Engineer: How does an antibody grip a surface with so little grease? This site mixes acidic side chains and a few hydrophobic ones with loops rich in glycine, serine and asparagine. It belongs to a Kre9/Knh1-like N-terminal domain-containing protein from Agaricales.

Target: MFNKIALVAAVLSPLVHALTLNTPASAVATEPLLVTWSTTPGDQPFSLELANSGSGEQIALANNVNPADESITVTLPNVSGGGFTLEAVNFGDNADVFATSAPFSISAPPS

Starting Fv: VH: EVQLQQSGAELVKAGASVKLSCPASGLDITKKNMHWVKQRPEQGLEWIGRIYAINGYTKFDPKFQGKATITADTSSNTAYLQLSSLTSEDTAVYYCARLRPLSSQYWGQGTTLTVSS VL: DIQMTQSSSSFSVSLGDRVTITCKATEDIGGFLAWYQQKPGSAPRLLISGASNLHTGVPSRFSGSGSGKDYTLSITSLQTEDVATYYCQQYKSLPYTFGGGTKLEIK

Computed backbone of the complex, before any changes:
């Protein structure tokens, strides 16, 4: 699922350069999670956070992620429930979230 | 321009309570975590806790449970720290801060609290 | 709770020195480590996050490194304005915890 938008953008979207975080299909607390996204050249390095707008949780997952890698595997913290999102957060002075996944659930860790 | 303009210095008697304020400007605290940090003279920095302002959910360092209460008022864009049953160990500078783990941070100037006997 | 230890409480330093400040965590914090500078009468200033990522406006003579439990802050060619107390902080999990600080003094 890592098609380059550059092939499509040459035809469809010449002015849009955007990182898009994919929503995990399956997430289990304390286990590895493969995070994927799409990007274009010129997207900046970012921090990856796990957020929950209901609980206010903001948990660092990875620093200084290279958008060109289009994936990273992280170990999820010991949290579970619904309403979690992945956020790509500007690294530096700007406090902007510039990509957010759709909400997803994290299952309790295996016993 | 973001400013966390903390309330002024306090001199309070042992056994009393005090409520410190942290009005924010240039930053809407509503969907943000606001943090409080204690620093005693010749001591390090100690994280007290944080509040998610929109719903009042808090997390504390266990050392401050029972001592500290953190509240927020989104209509006045202000976070508060209340300290109860004050002792000389509570004499410190207290900072409010907007801390995001991997991005920009904003710190208030600190409020000096002196607890007198 | 994750405890953070800075082994030296102070260093006597000379202008132009290379200074290395160390910080050790009681468990693997995965590089979720920040360094702060604090001068008397001022709030802490974030220098580095993610163990090695310089915050905007921080001079390039500051650098950070480390992984797992062991981290360092380095200052090359020390300047007078670098005289301060330096704190490490883990942000892998709540409660956030700080090292005890390392004060630099000109000798």
């Amino acid at each position: 699922m890592f098609n380059k938008i550059a092939l499509v953008a040459a035809v469809l979207s010449p002015l849009v350069h955007a990182l898009t975080l994919n929503t995990p299909a399956s997430a289990v607390a304390t286990e590895p999670l493969l995070v994927t996204w799409s990007t274009t050249p010129g997207d900046q390095p970012f921090s990856l956070e796990l957020a929950n707008s209901g609980s206010g949780e903001q948990i660092a997952l990875a620093n200084n992620v290279n958008p060109a890698d289009e994936s990273i595997t992280v170990t999820l913290p010991n949290v579970s429930g619904g309403g979690f999102t992945l956020e790509a957060v500007n690294f530096g002075d700007n406090a902007d979230v510039f990509a957010t996944s759709a909400p997803f659930s994290i299952s309790a860790p295996p016993s | 321009e973001v400013q966390l303009q903390q309330s002024g210095a306090e001199l309070v008697k042992a056994g009393a309570s005090v409520k410190l304020s942290c009005p924010a400007s240039g930053l809407d605290i509503t969907k943000k975590n606001m943090h409080w940090v204690k620093q005693r003279p010749e001591q390090g920095l100690e994280w007290i806790g944080r509040i998610y302002a929109i719903n009042g959910y808090t997390k504390f360092d266990p050392k401050f449970q029972g001592k500290a209460t953190i509240t927020a008022d989104t209509s006045s864009n202000t976070a508060y720290l209340q300290l109860s049953s004050l002792t000389s160990e509570d004499t410190a500078v207290y900072y409010c801060a907007r801390l995001r783990p991997l991005s920009s941070q904003y710190w208030g100037q600190g409020t000096t609290l002196t607890v007198s006997s | 709770d994750i405890q953070m230890t800075q082994s030296s409480s102070s260093f006597s330093v000379s202008l132009g020195d290379r200074v290395t400040i160390t910080c050790k965590a009681t468990e693997d914090i995965g590089g979720f480590l920040a360094w702060y500078q604090q001068k008397p009468g001022s709030a802490p200033r974030l220098l580095i996050s993610g163990a090695s990522n310089l915050h905007t406006g921080v001079p390039s003579r500051f650098s950070g490194s480390g992984s797992g439990k062991d981290y360092t802050l380095s200052i090359t060619s020390l300047q007078t304005e670098d005289v301060a107390t330096y704190y490490c902080q883990q942000y892998k999990s709540l409660p956030y915890t700080f090292g005890g600080g390392t004060k630099l003094e000109i000798k």

Analyst: Much depends on placing polar groups well enough to repay the loss of water. Every structure and binding effect here is computed, not measured. Numbering is sequential along each chain, and antibody residues carry VH or VL.

Engineer: What does VH tyrosine 52 to tryptophan do, in CDR-H2?

Analyst: The modelled interaction gets much weaker, with no reliable pose. VH Tyr52 hydrogen-bonds to the backbone of target Ser53 and lies against Ser55 and Gly56. A larger ring may not settle there in this parent.

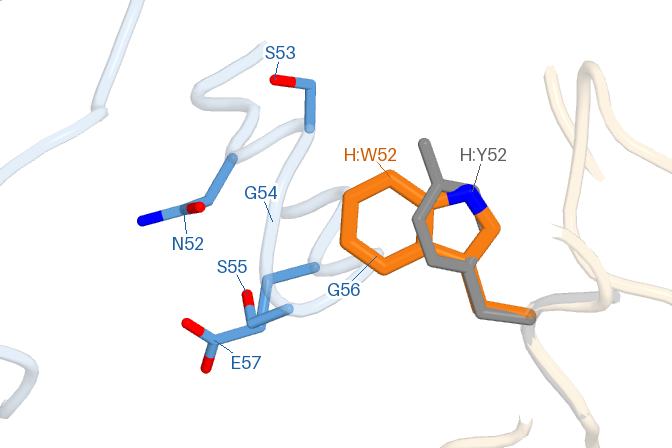
VH tyrosine 52 to tryptophan, overlaid on the parent's pose near target Ser53 to Gly56, with the old side chain gray, the new orange and the target blue. Throughout, dashed lines are the polar contacts of just the one model drawn; only those that persist from model to model count as bonds in the text.

Engineer: Take VH asparagine 55 to leucine and arginine 98 to lysine, with VL histidine 55 to leucine and threonine 56 to aspartate.

Analyst: Again the modelled interaction is far weaker, and placement uncertain. Leucines cannot reproduce the hydrogen bonds from VH Asn55 to target Gly54's backbone and VL His55 to target Asp93. VL Asp56 might also repel that aspartate.

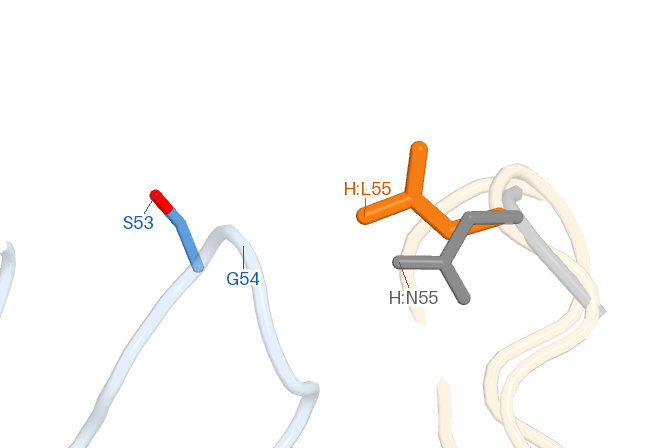
VH asparagine 55 to leucine, overlaid on the parent's pose beside target Ser53 and Gly54.

Engineer: And VH tyrosine 57 to glutamine, with VL histidine 55 to threonine and threonine 56 to alanine?

Analyst: A much weaker modelled interaction, without a dependable pose. The ring resting on target Ser55 goes, along with two side chains meeting target Asp93. Any of these losses could matter.

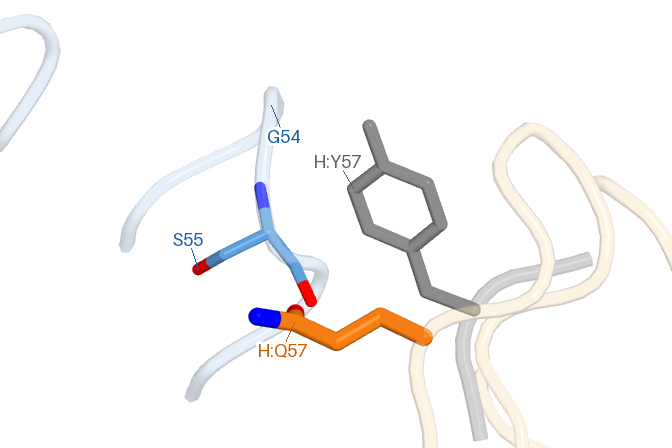
VH tyrosine 57 to glutamine near target Gly54 and Ser55.

Engineer: What about VH isoleucine 54 to lysine, with VL glycine 30 to glutamate and serine 49 to lysine?

Analyst: The modelled interaction gets stronger, making this the parent. In the framework, VL Ser49 only grazes target Phe91, whereas lysine lies along it and hydrogen-bonds to the backbones of Phe91 and Gly92. VL Glu30 brushes target Asn63, and VH Lys54 makes no steady contact. The credit belongs to the set.

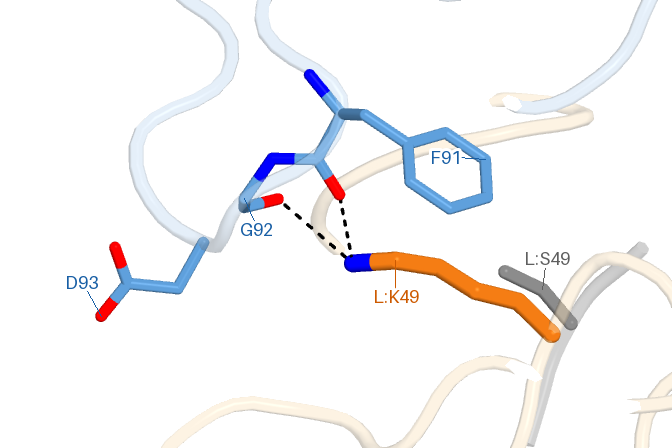
VL serine 49 to lysine beside target Phe91, Gly92 and Asp93.

Engineer: Next is VH serine 104 to glycine, with VL glycine 31 to isoleucine and glycine 50 to glutamine.

Analyst: That leaves the modelled interaction far weaker and the pose unresolved. Both VL glycines sit by target Asn63, with VL Gly31 bonding through its backbone, so side chains may crowd the approach. The VH serine that meets target Asp93 also goes.

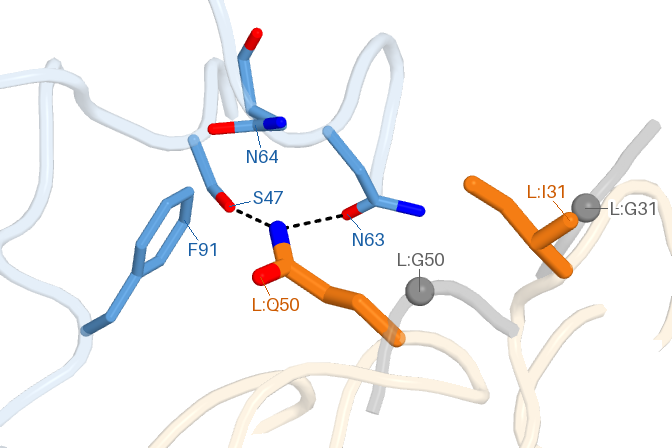
VL glycine 50 to glutamine and glycine 31 to isoleucine near target Asn63, Asn64 and Phe91.

Engineer: Suppose VH lysine 32 goes to tyrosine and tyrosine 52 to serine, while VL phenylalanine 32 and tyrosine 91 both go to isoleucine?

Analyst: The modelled interaction weakens sharply, and no trustworthy pose emerges. This removes VH Lys32's salt bridge to target Glu87 and three contacting rings, including VL Phe32, which covers target Ala60 through Asn63.

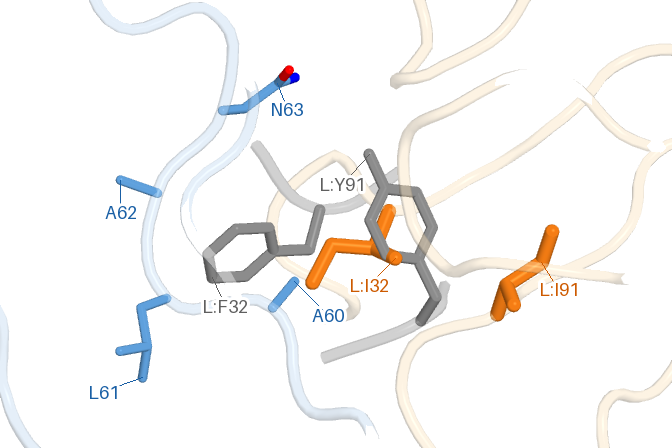
VL phenylalanine 32 and tyrosine 91 to isoleucine near target Ala60 through Asn63.

Engineer: How about VH proline 101 to leucine, in CDR-H3?

Analyst: Alone, it makes the modelled interaction much weaker, with no settled pose. The proline nestles against target Glu49, Gln58 and Ala60. Its ring restricts the backbone, so it probably shapes the loop too.

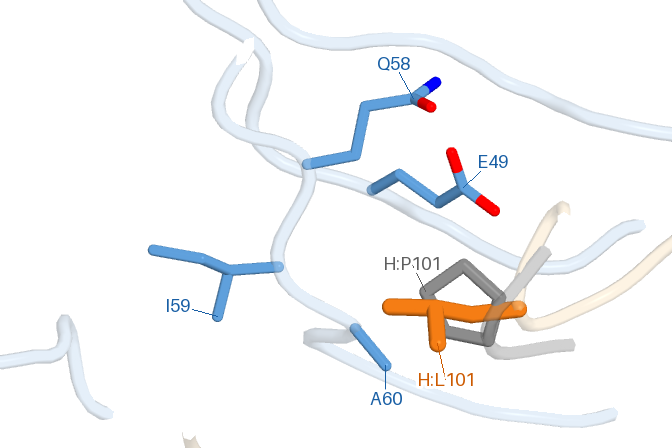
VH proline 101 to leucine beside target Glu49, Gln58 and Ala60.

Engineer: Consider VH asparagine 55 to isoleucine, with VL phenylalanine 32 to alanine, asparagine 53 to threonine and threonine 56 to aspartate.

Analyst: The modelled interaction is much weaker, and the arrangement unclear. Isoleucine cannot hydrogen-bond its side chain to target Gly54, and alanine offers little cover for the Ala60 strand. The other two mutations alter contacts with target Phe91 and Asp93, so blame cannot be assigned.

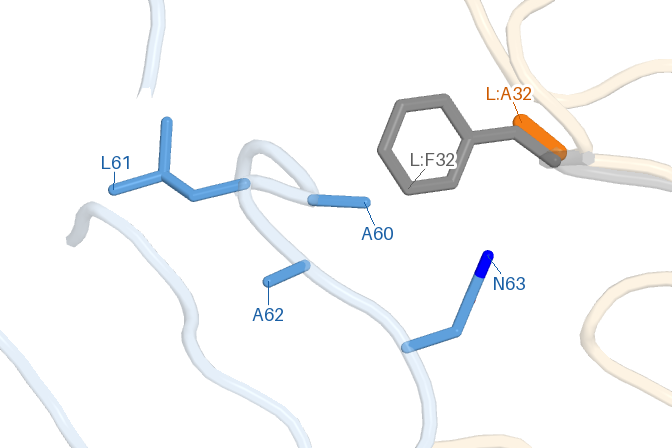
VL phenylalanine 32 to alanine, overlaid on the parent's pose along target Ala60 through Asn63.

Engineer: And VH tyrosine 52 to asparagine, lysine 54 to histidine and serine 103 to tyrosine, plus VL phenylalanine 32 to leucine?

Analyst: Far weaker is the prediction for this interaction too, with no credible pose. Two contacting rings disappear, while a bulky one replaces VH Ser103, which skims target Val89 and Ala95. Lost packing and crowding are both plausible.

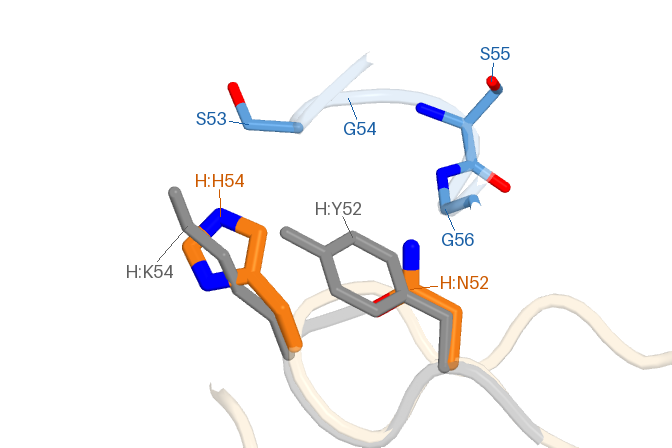
VH tyrosine 52 to asparagine and lysine 54 to histidine, overlaid on the parent's pose near target Ser53 to Gly56.

Engineer: What does VL histidine 55 to lysine do, in CDR-L2?

Analyst: It makes the modelled interaction stronger and is carried forward. Histidine rests on target Asp93, but lysine hardly touches it, and VL Thr56 loses packing there. The contacts don't explain the gain, though longer-range attraction to the aspartate might.

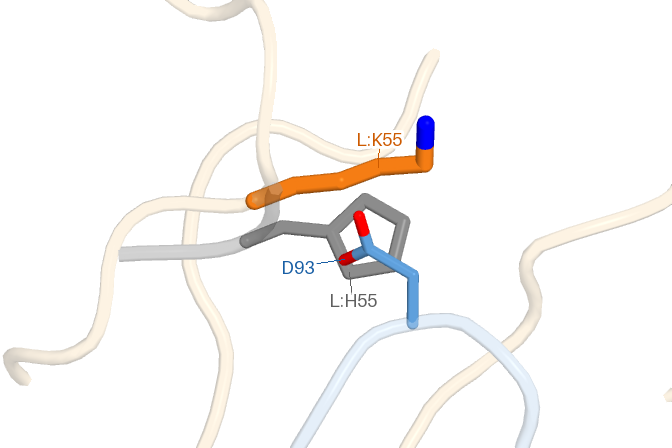
VL histidine 55 to lysine near target Asp93.

Engineer: And VH leucine 102 to valine, in CDR-H3?

Analyst: The modelled interaction gets weaker. Leucine reaches target Ser47 and Ala60, while the shorter valine meets Ser47, Glu49 and Val89. VH Arg100 gains a salt bridge to target Glu87 but leaves Val89, apparently a poor exchange here.

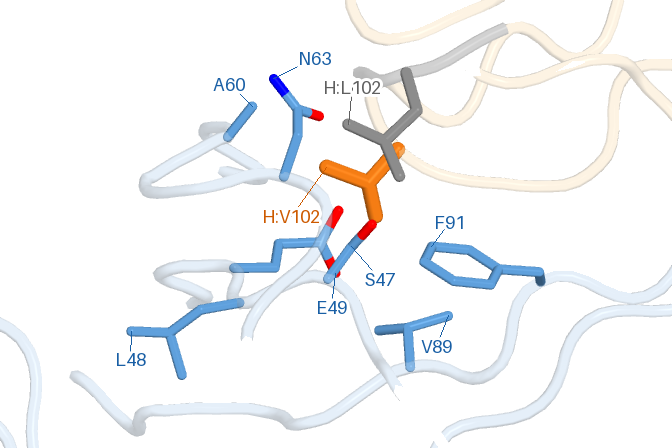
VH leucine 102 to valine among target Ser47, Glu49, Ala60 and Val89.

Engineer: Then VH proline 101 to threonine?

Analyst: This gives a much weaker modelled interaction. Proline presses on target Glu49, whereas threonine only skims the area. More distant hydrogen bonds to target Gly92 and Asp93 rearrange too. Together with the leucine result, that suggests proline's backbone constraint matters.

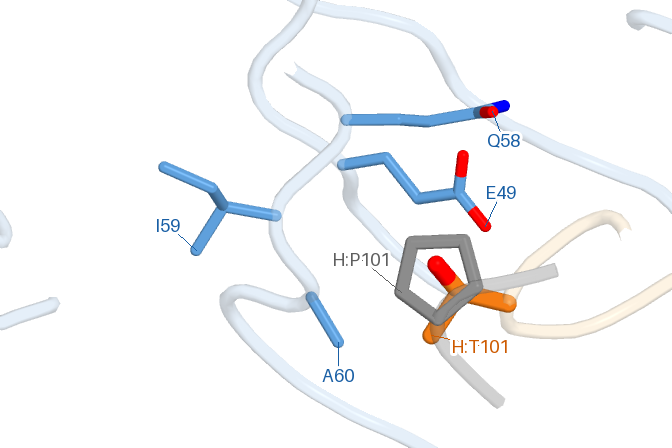
VH proline 101 to threonine near target Glu49, Gln58 and Ala60.

Engineer: What about VL tyrosine 91 to leucine, in CDR-L3?

Analyst: The modelled interaction is essentially unchanged, so the parent stays. The tyrosine's hydrogen bond to target Asn63 disappears, and leucine makes no lasting contact. Other contacts shift, with VL Asn53 picking up a bond to Asn63, which may compensate.

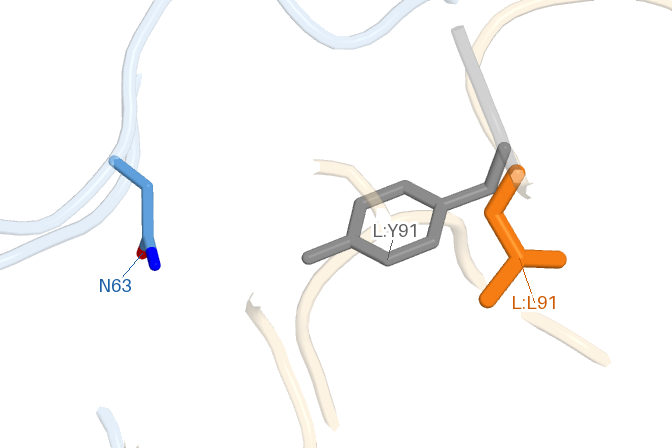
VL tyrosine 91 to leucine near target Asn63.

Engineer: Now combine VH tyrosine 52 to tryptophan, leucine 102 to valine and serine 103 to proline with VL tyrosine 91 to leucine.

Analyst: The modelled interaction gets much stronger, and this becomes the parent. VH Trp52 keeps the bond to target Ser53 and adds packing on Ser55. VH Val102 now meets target Phe91, VH Arg100 pairs with target Glu87, and VH Tyr106 bonds to target Asn94. VL Leu91 just brushes target Ala60.

Three of these mutations are unhelpful singly, so context matters. VH Pro103 has no steady contact and may reshape CDR-H3, but no variant isolates it.

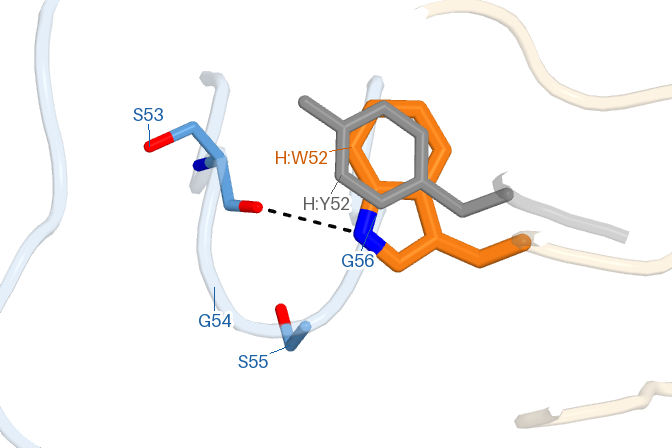
VH tyrosine 52 to tryptophan beside target Ser53 to Gly56.

Engineer: How about VH arginine 98 to aspartate, with VL glycine 50 to phenylalanine, asparagine 53 to aspartate and tyrosine 96 to tryptophan?

Analyst: Together they make the modelled interaction far weaker. VL Phe50 leans on target Asn63 but forfeits glycine's backbone bonds to Asn63 and Asn64, and VL Asp53 loses the bond to Asn64. Added negative charge probably suits this acidic site poorly as well.

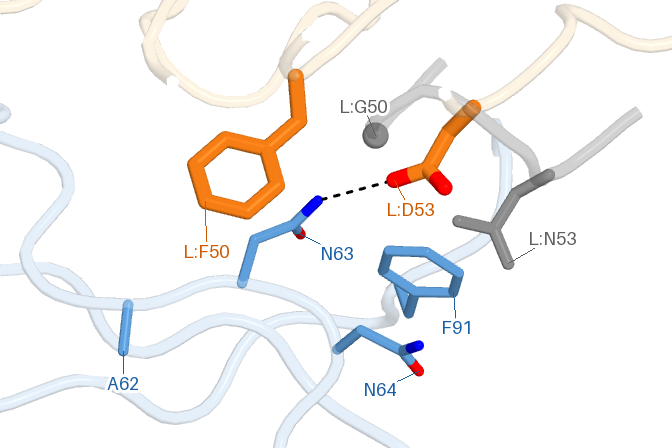
VL glycine 50 to phenylalanine and asparagine 53 to aspartate near target Asn63, Asn64 and Phe91.

Engineer: What if VL lysine 49 returns to serine?

Analyst: The modelled interaction stays about the same, and the parent keeps lysine. Serine gives up the bonds to target Phe91 and Gly92, while VH Asn33 gains one to target Gln58 and VH Arg98 to target Asn94. For all its contacts, the lysine looks dispensable here.

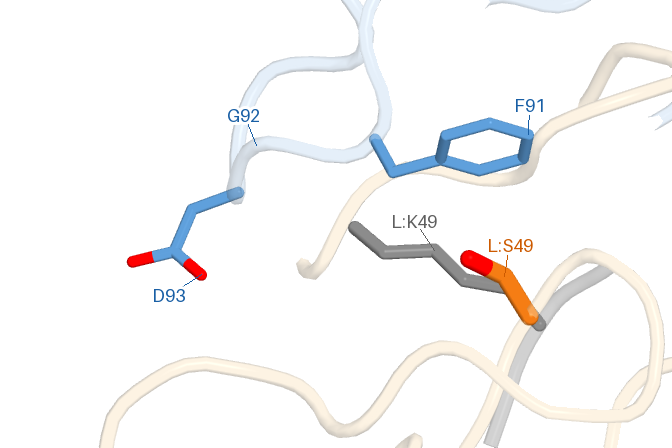
VL lysine 49 to serine beside target Phe91, Gly92 and Asp93.

Engineer: Take VH arginine 50 to glutamine and lysine 54 to leucine, with VL asparagine 53 to leucine.

Analyst: The modelled interaction becomes much weaker. VL Leu53 still touches target Phe91 but cannot bond to Asn64. The VH mutations remove two positive charges that make only glancing contact, and packing on target Ser55 and Gln58 also falls away.

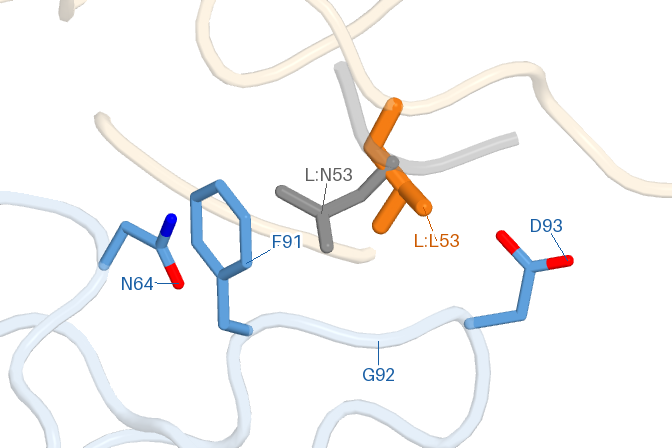
VL asparagine 53 to leucine near target Asn64 and Phe91.

Engineer: And VH valine 102 to proline?

Analyst: Here the modelled interaction is far weaker. The contact moves from target Phe91 to Val89, and VH Pro101 lifts off target Glu49, Gln58 and Ala60. Three consecutive prolines may force an unsuitable loop shape.

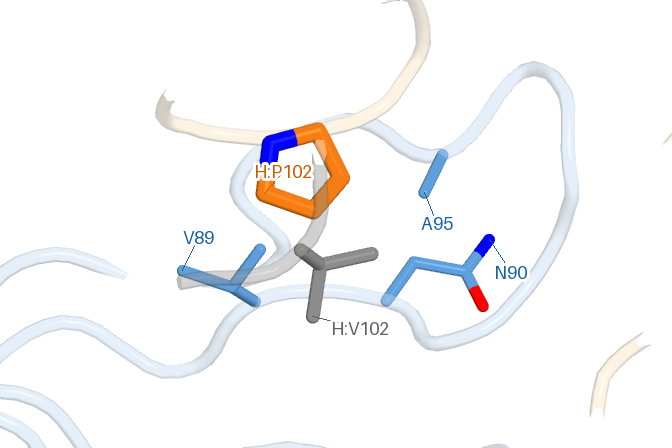
VH valine 102 to proline near target Val89, Asn90 and Ala95, with the parent overlaid on the new pose.

Engineer: Which design comes out best overall?

Analyst: The parent with VH Trp52, Lys54, Val102 and Pro103, and VL Glu30, Lys49, Lys55 and Leu91. Its modelled interaction is much stronger than the start's, with a confidently predicted interface.

Final Fv: VH: EVQLQQSGAELVKAGASVKLSCPASGLDITKKNMHWVKQRPEQGLEWIGRIWAKNGYTKFDPKFQGKATITADTSSNTAYLQLSSLTSEDTAVYYCARLRPVPSQYWGQGTTLTVSS VL: DIQMTQSSSSFSVSLGDRVTITCKATEDIEGFLAWYQQKPGSAPRLLIKGASNLKTGVPSRFSGSGSGKDYTLSITSLQTEDVATYYCQQLKSLPYTFGGGTKLEIK

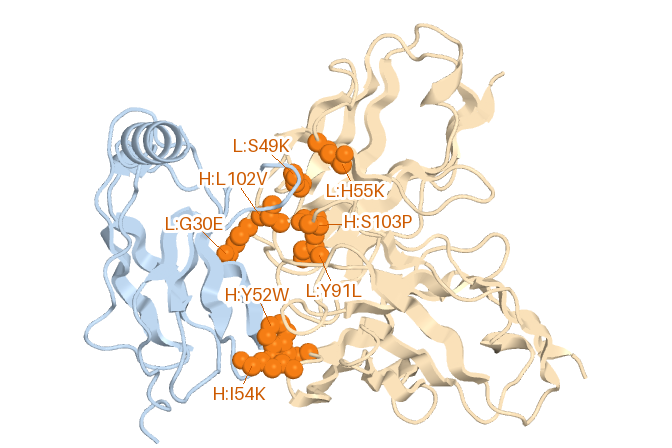
The final complex, with the target pale blue, the antibody pale orange and side chains that differ from the start as orange spheres.

Engineer: So what does this target want?

Analyst: The predictions favor positive charge near its acids: VH Arg100 bridging target Glu49 and Glu87, and VL Lys55 near target Asp93. They favor proline at VH 101, against the strands, with valine at VH 102 in the company of its three partner mutations.

Aromatic rings at VH 52 and VL 32 cover the target's Ser53 loop and Ala60 strand. VH Asn33 and Asn55 bond to the target's backbone, while VL Gly31, Gly50 and Asn53 engage target Asn63 and Asn64, though evidence for keeping these comes from contacts and grouped mutations.

The predictions argue against replacing VH Pro101 or putting proline at VH 102. More tentatively, they disfavor bulk at those VL glycines, extra acid near the target's acids, and hydrophobic replacements for the hydrogen-bonding asparagines.